Reading the interface between a minibinder and an archaeal M67 peptidase

The surface covered on this archaeal M67 family peptidase is a largely hydrophobic patch, formed by a helix and neighboring loops and edged with charged residues. An 85-residue helical minibinder lies across it. All structures and binding outcomes here are computational estimates, and none has been measured.

Target sequence: MAVTFTQDAFEQIKSHSLKERPIEACGILTGPENSRQISAVVTCANVDENPRAAYTIHPKELLQVIDEIDATQGIRLAGFYHSHPFSEASPSNVDRDRAAWDRFIYAIYSIPLDLLKCYLWDDEAKIFHILDVISE

Starting binder: HLSEKEIKEFVKKAEELFKEAQEIVKEAKKQNLSKQEKYEVQHDLIRLYLLHRALLFAVDDEESKKKIKKFMKQLRKFIKEIENM

Modelled complex:
Amino acid sequence: MAVTFTQDAFEQIKSHSLKERPIEACGILTGPENSRQISAVVTCANVDENPRAAYTIHPKELLQVIDEIDATQGIRLAGFYHSHPFSEASPSNVDRDRAAWDRFIYAIYSIPLDLLKCYLWDDEAKIFHILDVISE
Amino acid sequence: HLSEKEIKEFVKKAEELFKEAQEIVKEAKKQNLSKQEKYEVQHDLIRLYLLHRALLFAVDDEESKKKIKKFMKQLRKFIKEIENM
Repeated sequence: MAVTFTQDAFEQIKSHSLKERPIEACGILTGPENSRQISAVVTCANVDENPRAAYTIHPKELLQVIDEIDATQGIRLAGFYHSHPFSEASPSNVDRDRAAWDRFIYAIYSIPLDLLKCYLWDDEAKIFHILDVISE
Repeated sequence: HLSEKEIKEFVKKAEELFKEAQEIVKEAKKQNLSKQEKYEVQHDLIRLYLLHRALLFAVDDEESKKKIKKFMKQLRKFIKEIENM
């Protein structure tokens, strides 16, 4: 199974991640409704109490993004991204413990490896399924 | 175009998801939640809101739309209620 990222979406994730270092950057993945394409991201503040090792999007900010998506026809919330400033692009135990959005995409950008990996959360099995990332 | 059976299944799913939201709020009120735990509860409720949004666009009759919109309005109240705990 694959997910397609536009070049602009990739660049936004990388730029945001580098700007936020040494804390984890985070945000929301969006794309056309009825598509596996990620065409844009919404950068969010990381309000986690331990932002070097975890991320939290404030619920008010998440709801504001949903309101903007509701106002924009043909766009969906496809998932989330965050960065690992000092480690590889694999989900941590915290990432797994906090994942709850069944069949949503979780993208992890490793700053040291300059590598984006994407996963689909399976809430029944409590695991991340790796996805092939296709660049456009 | 949806059959009457498909509409009933979507509405039933919306009812089940709303019951899940009610249980989440009920359990949250029994606990002294940390700030991070409140955020996680609010994220769960927002997820359920988004699932109702998908069902709202899937149904095509006004009665079902009105019912799902009522659930969504209550979900926003739940999110605010958790915030204020």

The binder's second helix makes most of the starting contacts. Q36 hydrogen bonds to target T56 and H43 to the backbone of target I57. Y39, Q42 and I46 gather around target P59, while I46, R47 and L50 meet target W101. R53 forms a salt bridge with target D70, as does R76, from the third helix, with target D67. Each variant is built on and compared with the reference, the best design so far.

I7->K/M85->Q leaves predicted affinity about the same. Position 7 lies in the binder's first helix and 85 at its tail. Neither keeps in contact with the target before or after, which probably explains the tolerance.

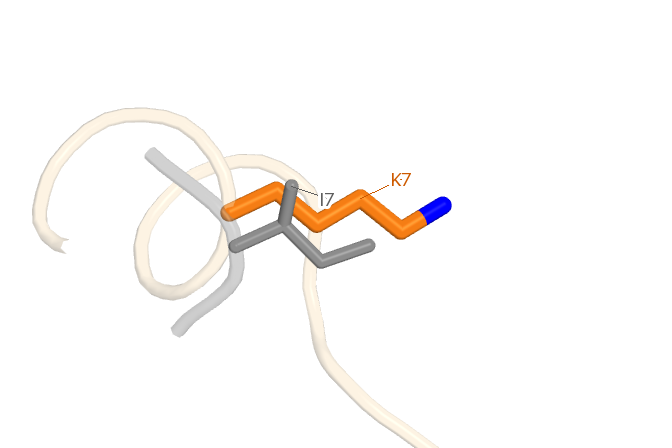
I7->K, with no target residue near enough to draw; close-ups show the old side chain in gray, the new in orange and target residues in blue. Dashes in these pictures mark polar contacts in a single prediction; a bond that most other predictions lack is treated as absent in the text.

With H43->V/R53->I, predicted affinity is much lower. V43 touches target L62 and W101 but cannot hydrogen bond to the I57 backbone, and I53 only grazes I66 and D70, losing the salt bridge. Either polar loss could be responsible.

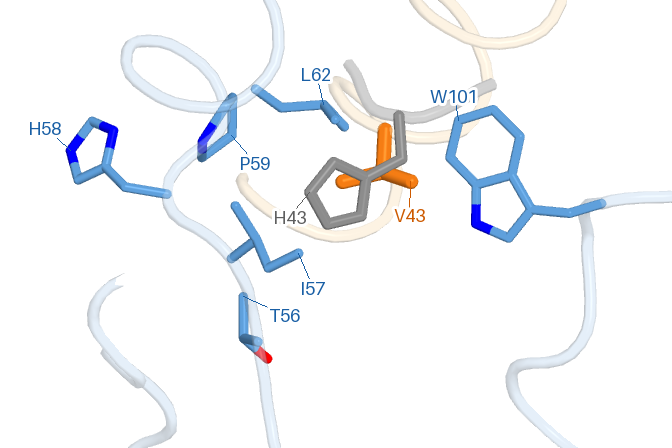
H43->V with target I57, P59, L62 and W101.

I46->L/R76->N also gives much lower predicted affinity. In the reference, I46 sits against target P59, L62 and W101, while R76 rests on L63 and pairs with D67. The variant cannot be placed reliably on the target, so there are no new contacts to explain the drop.

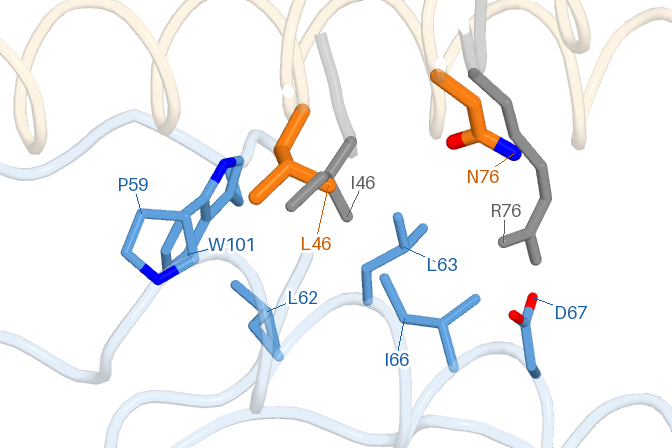
I46->L/R76->N with target P59, L62, L63, D67 and W101.

Predicted affinity is lower for Q42->V/R47->F. V42 still touches target P59, although binder I46 no longer does. F47 keeps arginine's contact with target W101 and adds D102 and F104. A ring may be a poor substitute for a positive charge beside acidic D102, but this pair cannot separate the changes.

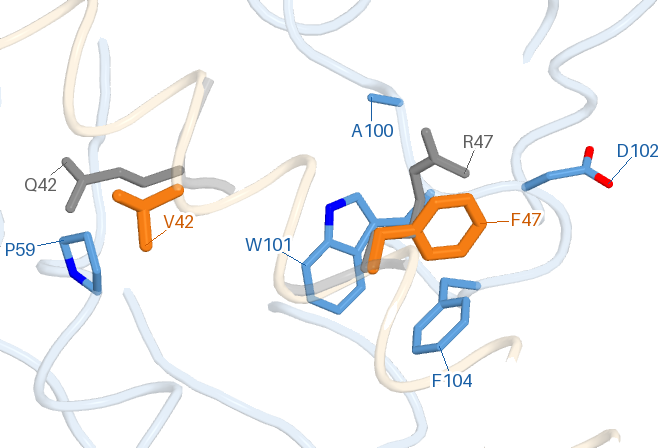
Q42->V/R47->F with target P59, W101, D102 and F104.

Y39->D makes predicted affinity much lower. Tyrosine covers target T56, H58 and P59, whereas aspartate reaches only P59. The binder shifts, and I46 loses target W101. A short, charged side chain seems unable to fill the ring's place.

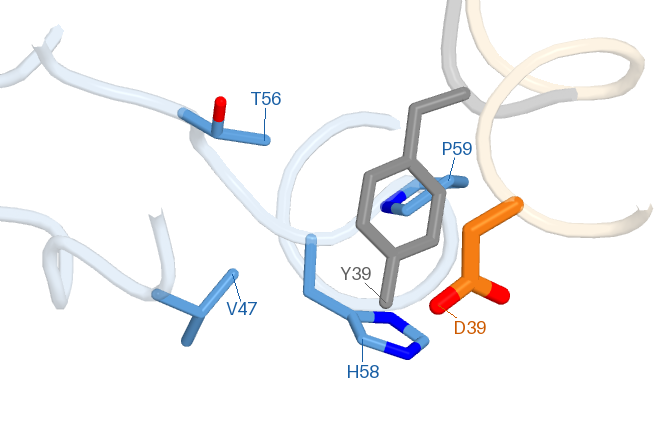
Y39->D with target T56, H58 and P59.

For Y39->F/R76->M, predicted affinity is lower. F39 preserves the ring contacts with target T56, H58 and P59. M76 stays against target L63 but cannot form the salt bridge to D67. That is the obvious chemical loss, though a paired change cannot establish it as the cause.

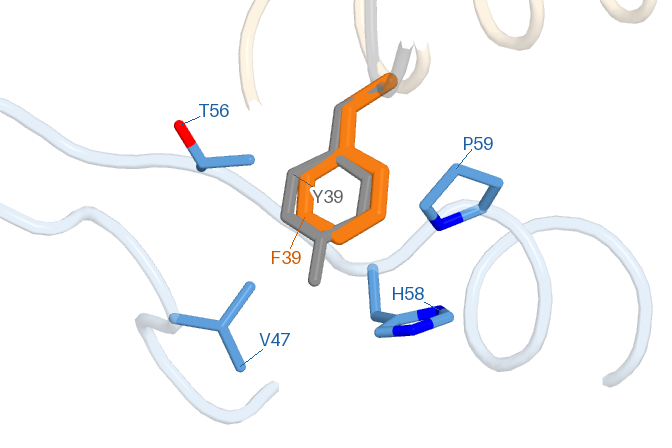
Y39->F with target V47, T56, H58 and P59.

R53->Y results in lower predicted affinity. Tyrosine lies against target D70 and hydrogen bonds to it, but a neutral hydroxyl apparently does not make up for arginine's charge pairing.

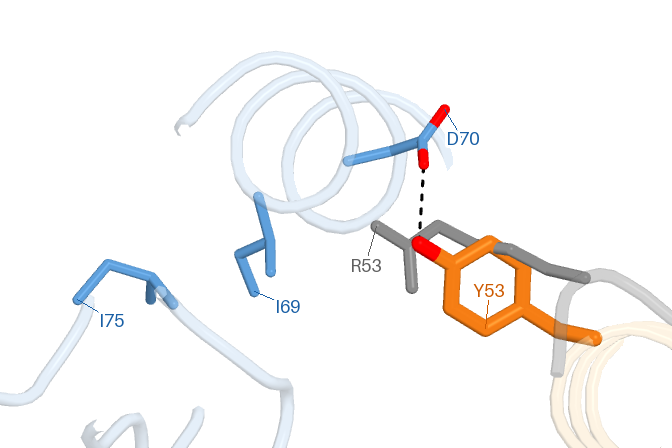
R53->Y with target I69, D70 and I75.

Predicted affinity is also lower with Q36->E. The side chain barely changes size, yet the hydrogen bond to target T56 gives way to a negative charge near target E49. Repulsion from this acidic loop is a likely reason.

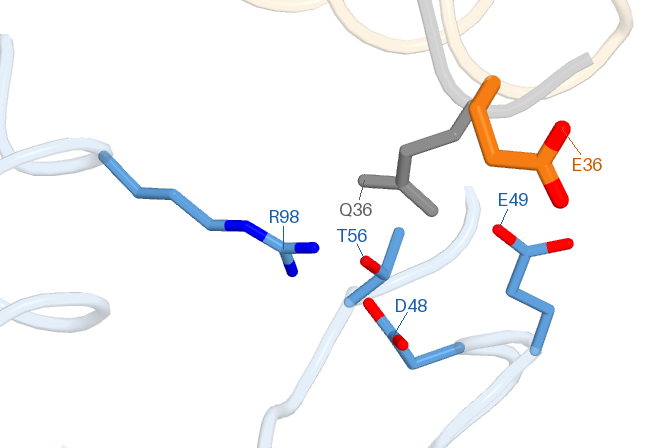
Q36->E with target D48, E49 and T56.

R76->M alone leaves predicted affinity essentially unchanged. Methionine keeps the contact with target L63, and the D67 salt bridge appears dispensable. The loss of that bridge therefore does not by itself explain the result for Y39->F/R76->M.

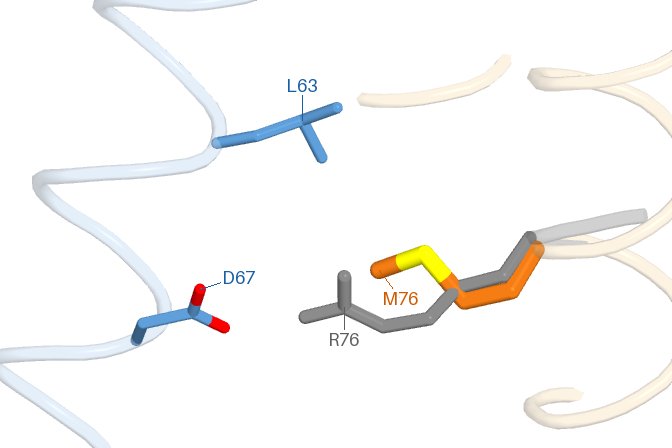
R76->M with target L63 and D67.

Q42->M/R76->Q has lower predicted affinity. M42 still meets target P59, but Q76 loses both L63 and D67. Since methionine is tolerated at 76, uncovering hydrophobic L63 is a plausible cost, although the change at 42 may contribute.

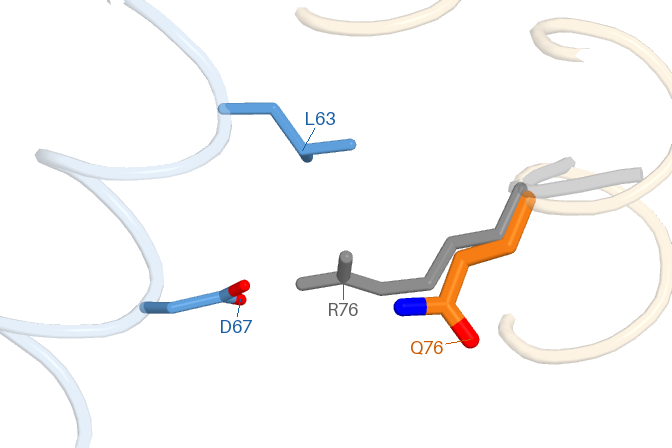
R76->Q with target L63 and D67.

With Q42->V alone, predicted affinity holds about level. Valine touches target P59 as glutamine does, so the amide seems unnecessary. This points to R47->F as the likelier liability in the earlier pair.

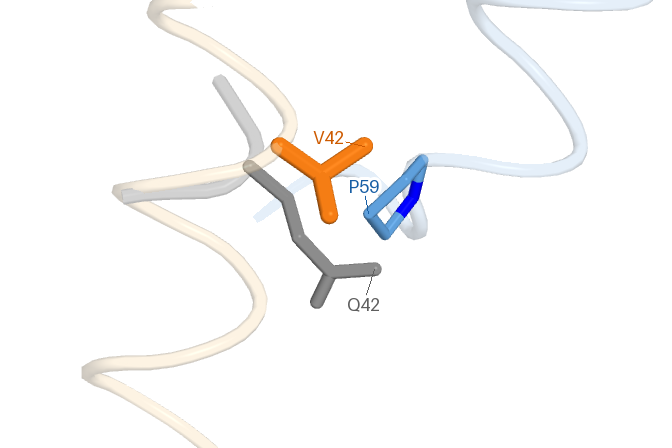
Q42->V with target P59.

I79->V gives higher predicted affinity. In the binder's third helix, I79 has no lasting contact with the target, whereas the smaller valine rests against target L63. Binder Q36 also gains contact with target E49, and Y39 with V47. Removing a methylene may let the helices settle more snugly. This variant becomes the reference.

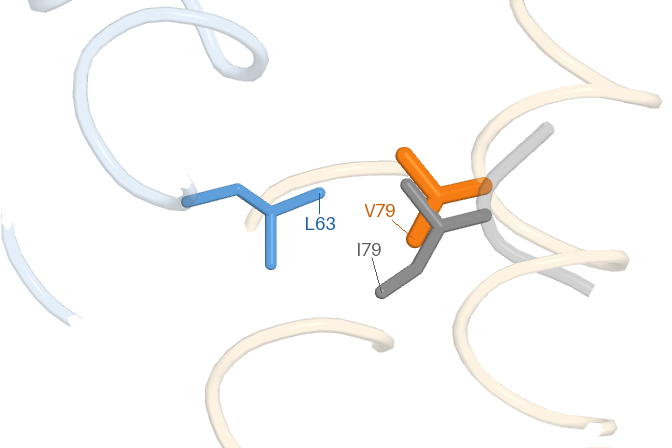
I79->V with target L63.

Predicted affinity is higher with K13->E/Y39->F. Position 13, in the first helix, stays clear of the target, and F39 touches the same V47, T56, H58 and P59 as tyrosine. The contacts do not explain the gain, and neither change can be credited alone. Y39->F has now appeared in pairs with opposite outcomes, so context may matter. Both changes join V79 in the reference.

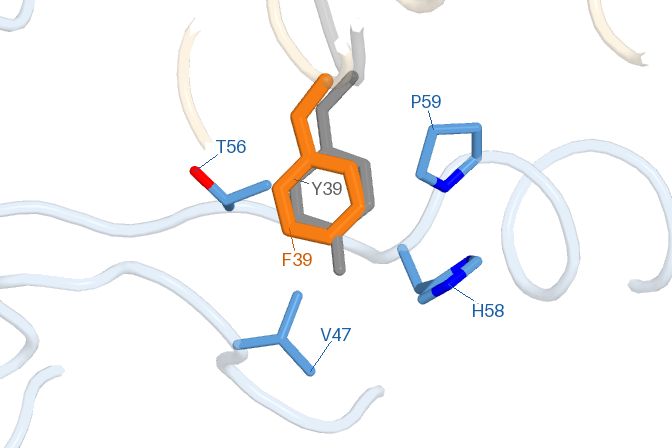
Y39->F with target V47, T56, H58 and P59.

Under Q36->L, predicted affinity is much lower. In the current reference, Q36 hydrogen bonds to target D48, T56 and the backbone of E49. Leucine can make none of these bonds and only brushes E49 and T56. Binder F39 also loses target V47 and T56, and binder E40 its salt bridge to R98. Together with Q36->E, this suggests that the loop needs a neutral, polar partner.

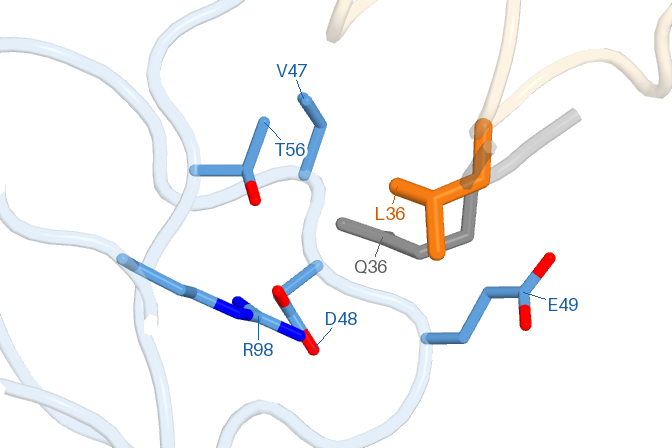
Q36->L with target D48, E49, T56 and R98.

H43->Y likewise yields much lower predicted affinity. Histidine now lies against target T56 and W101 while bonding to the I57 backbone. Tyrosine keeps that bond and W101, but trades T56 for P59 and L62, and binder Q36 loses its hydrogen bonds to D48, E49 and T56. The larger ring may pry the neighboring contacts apart.

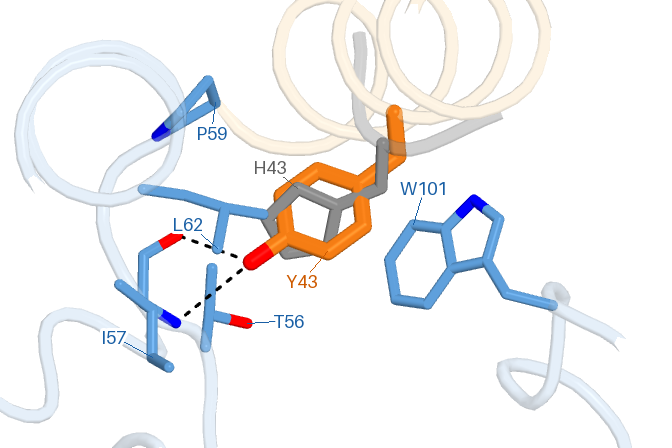
H43->Y with target T56, I57, P59, L62 and W101.

For H43->F, predicted affinity is lower. Phenylalanine touches target T56, P59 and L62 but gives up W101 and the I57 bond, while binder Q36 lets go of D48 and E49. Tyrosine keeps the I57 bond yet fares worse, so that bond is not the whole story. Histidine's compact shape probably matters too.

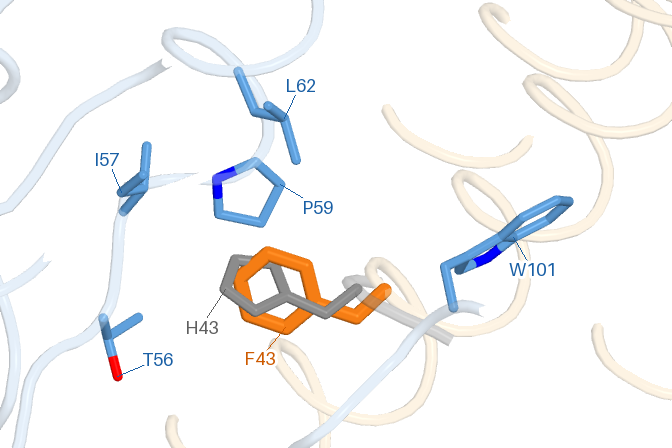
H43->F with target T56, I57, P59, L62 and W101.

E40->W makes little difference to predicted affinity. The salt bridge to target R98 is replaced by tryptophan lying against the same arginine. Either the contacts are comparable or this position contributes little, and the reference keeps E40.

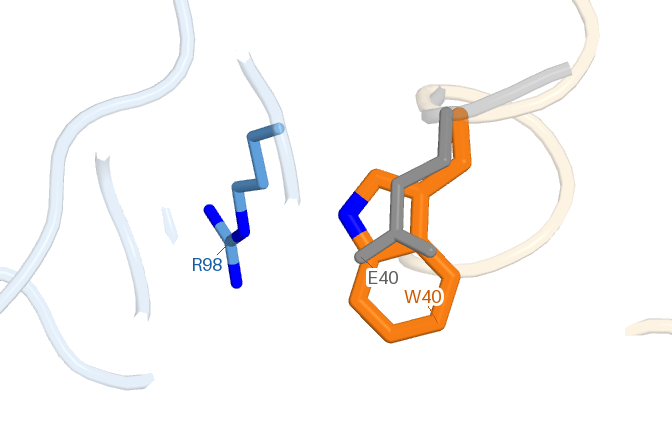
E40->W with target R98.

Predicted affinity is about the same for E83->Q. E83, in the third helix, pairs with target K60 in the starting design but only skims H58 in the reference, as does glutamine. Its charge seems to matter little here.

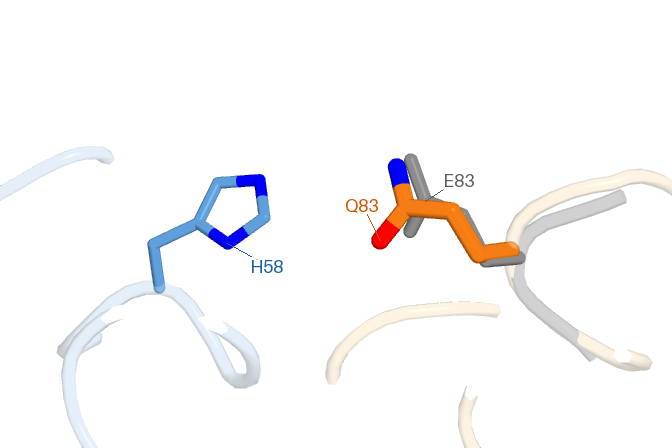
E83->Q with target H58.

The best design overall carries K13->E/Y39->F/I79->V. Its predicted affinity is much higher than that of the starting binder, and its interface is modelled with confidence.

Final binder: HLSEKEIKEFVKEAEELFKEAQEIVKEAKKQNLSKQEKFEVQHDLIRLYLLHRALLFAVDDEESKKKIKKFMKQLRKFVKEIENM

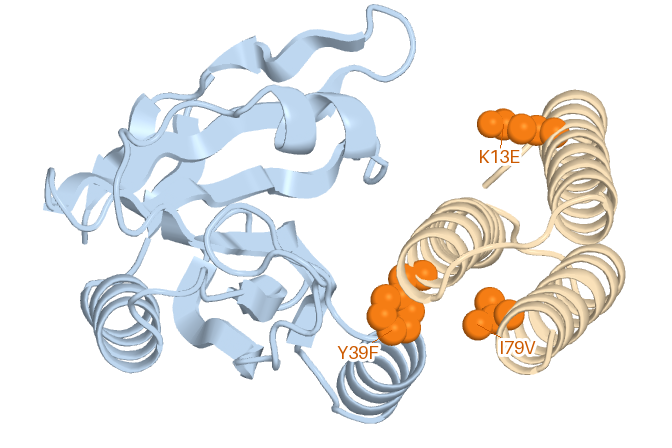
The final complex, with the target in pale blue, the binder in pale orange and side chains that differ from the start as orange spheres.

Against this target, the predictions favor a helix with well-fitted polar groups flanking a hydrophobic center. They favor glutamine at binder position 36 for target D48, E49 and T56, an aromatic ring at 39 over V47, T56, H58 and P59, histidine at 43 for the I57 backbone, and arginine at 53 opposite D70. The best design covers the center with I46 and L50 and keeps R47 beside target W101, although none of these is tested alone. Target L63 appears to suit valine at 79 and tolerates arginine or methionine at 76. Binder positions 40, 42 and 83 accept some variation. The predictions argue against an acidic or hydrophobic residue at 36, aspartate at 39, larger rings at 43 and loss of the positive charge at 53.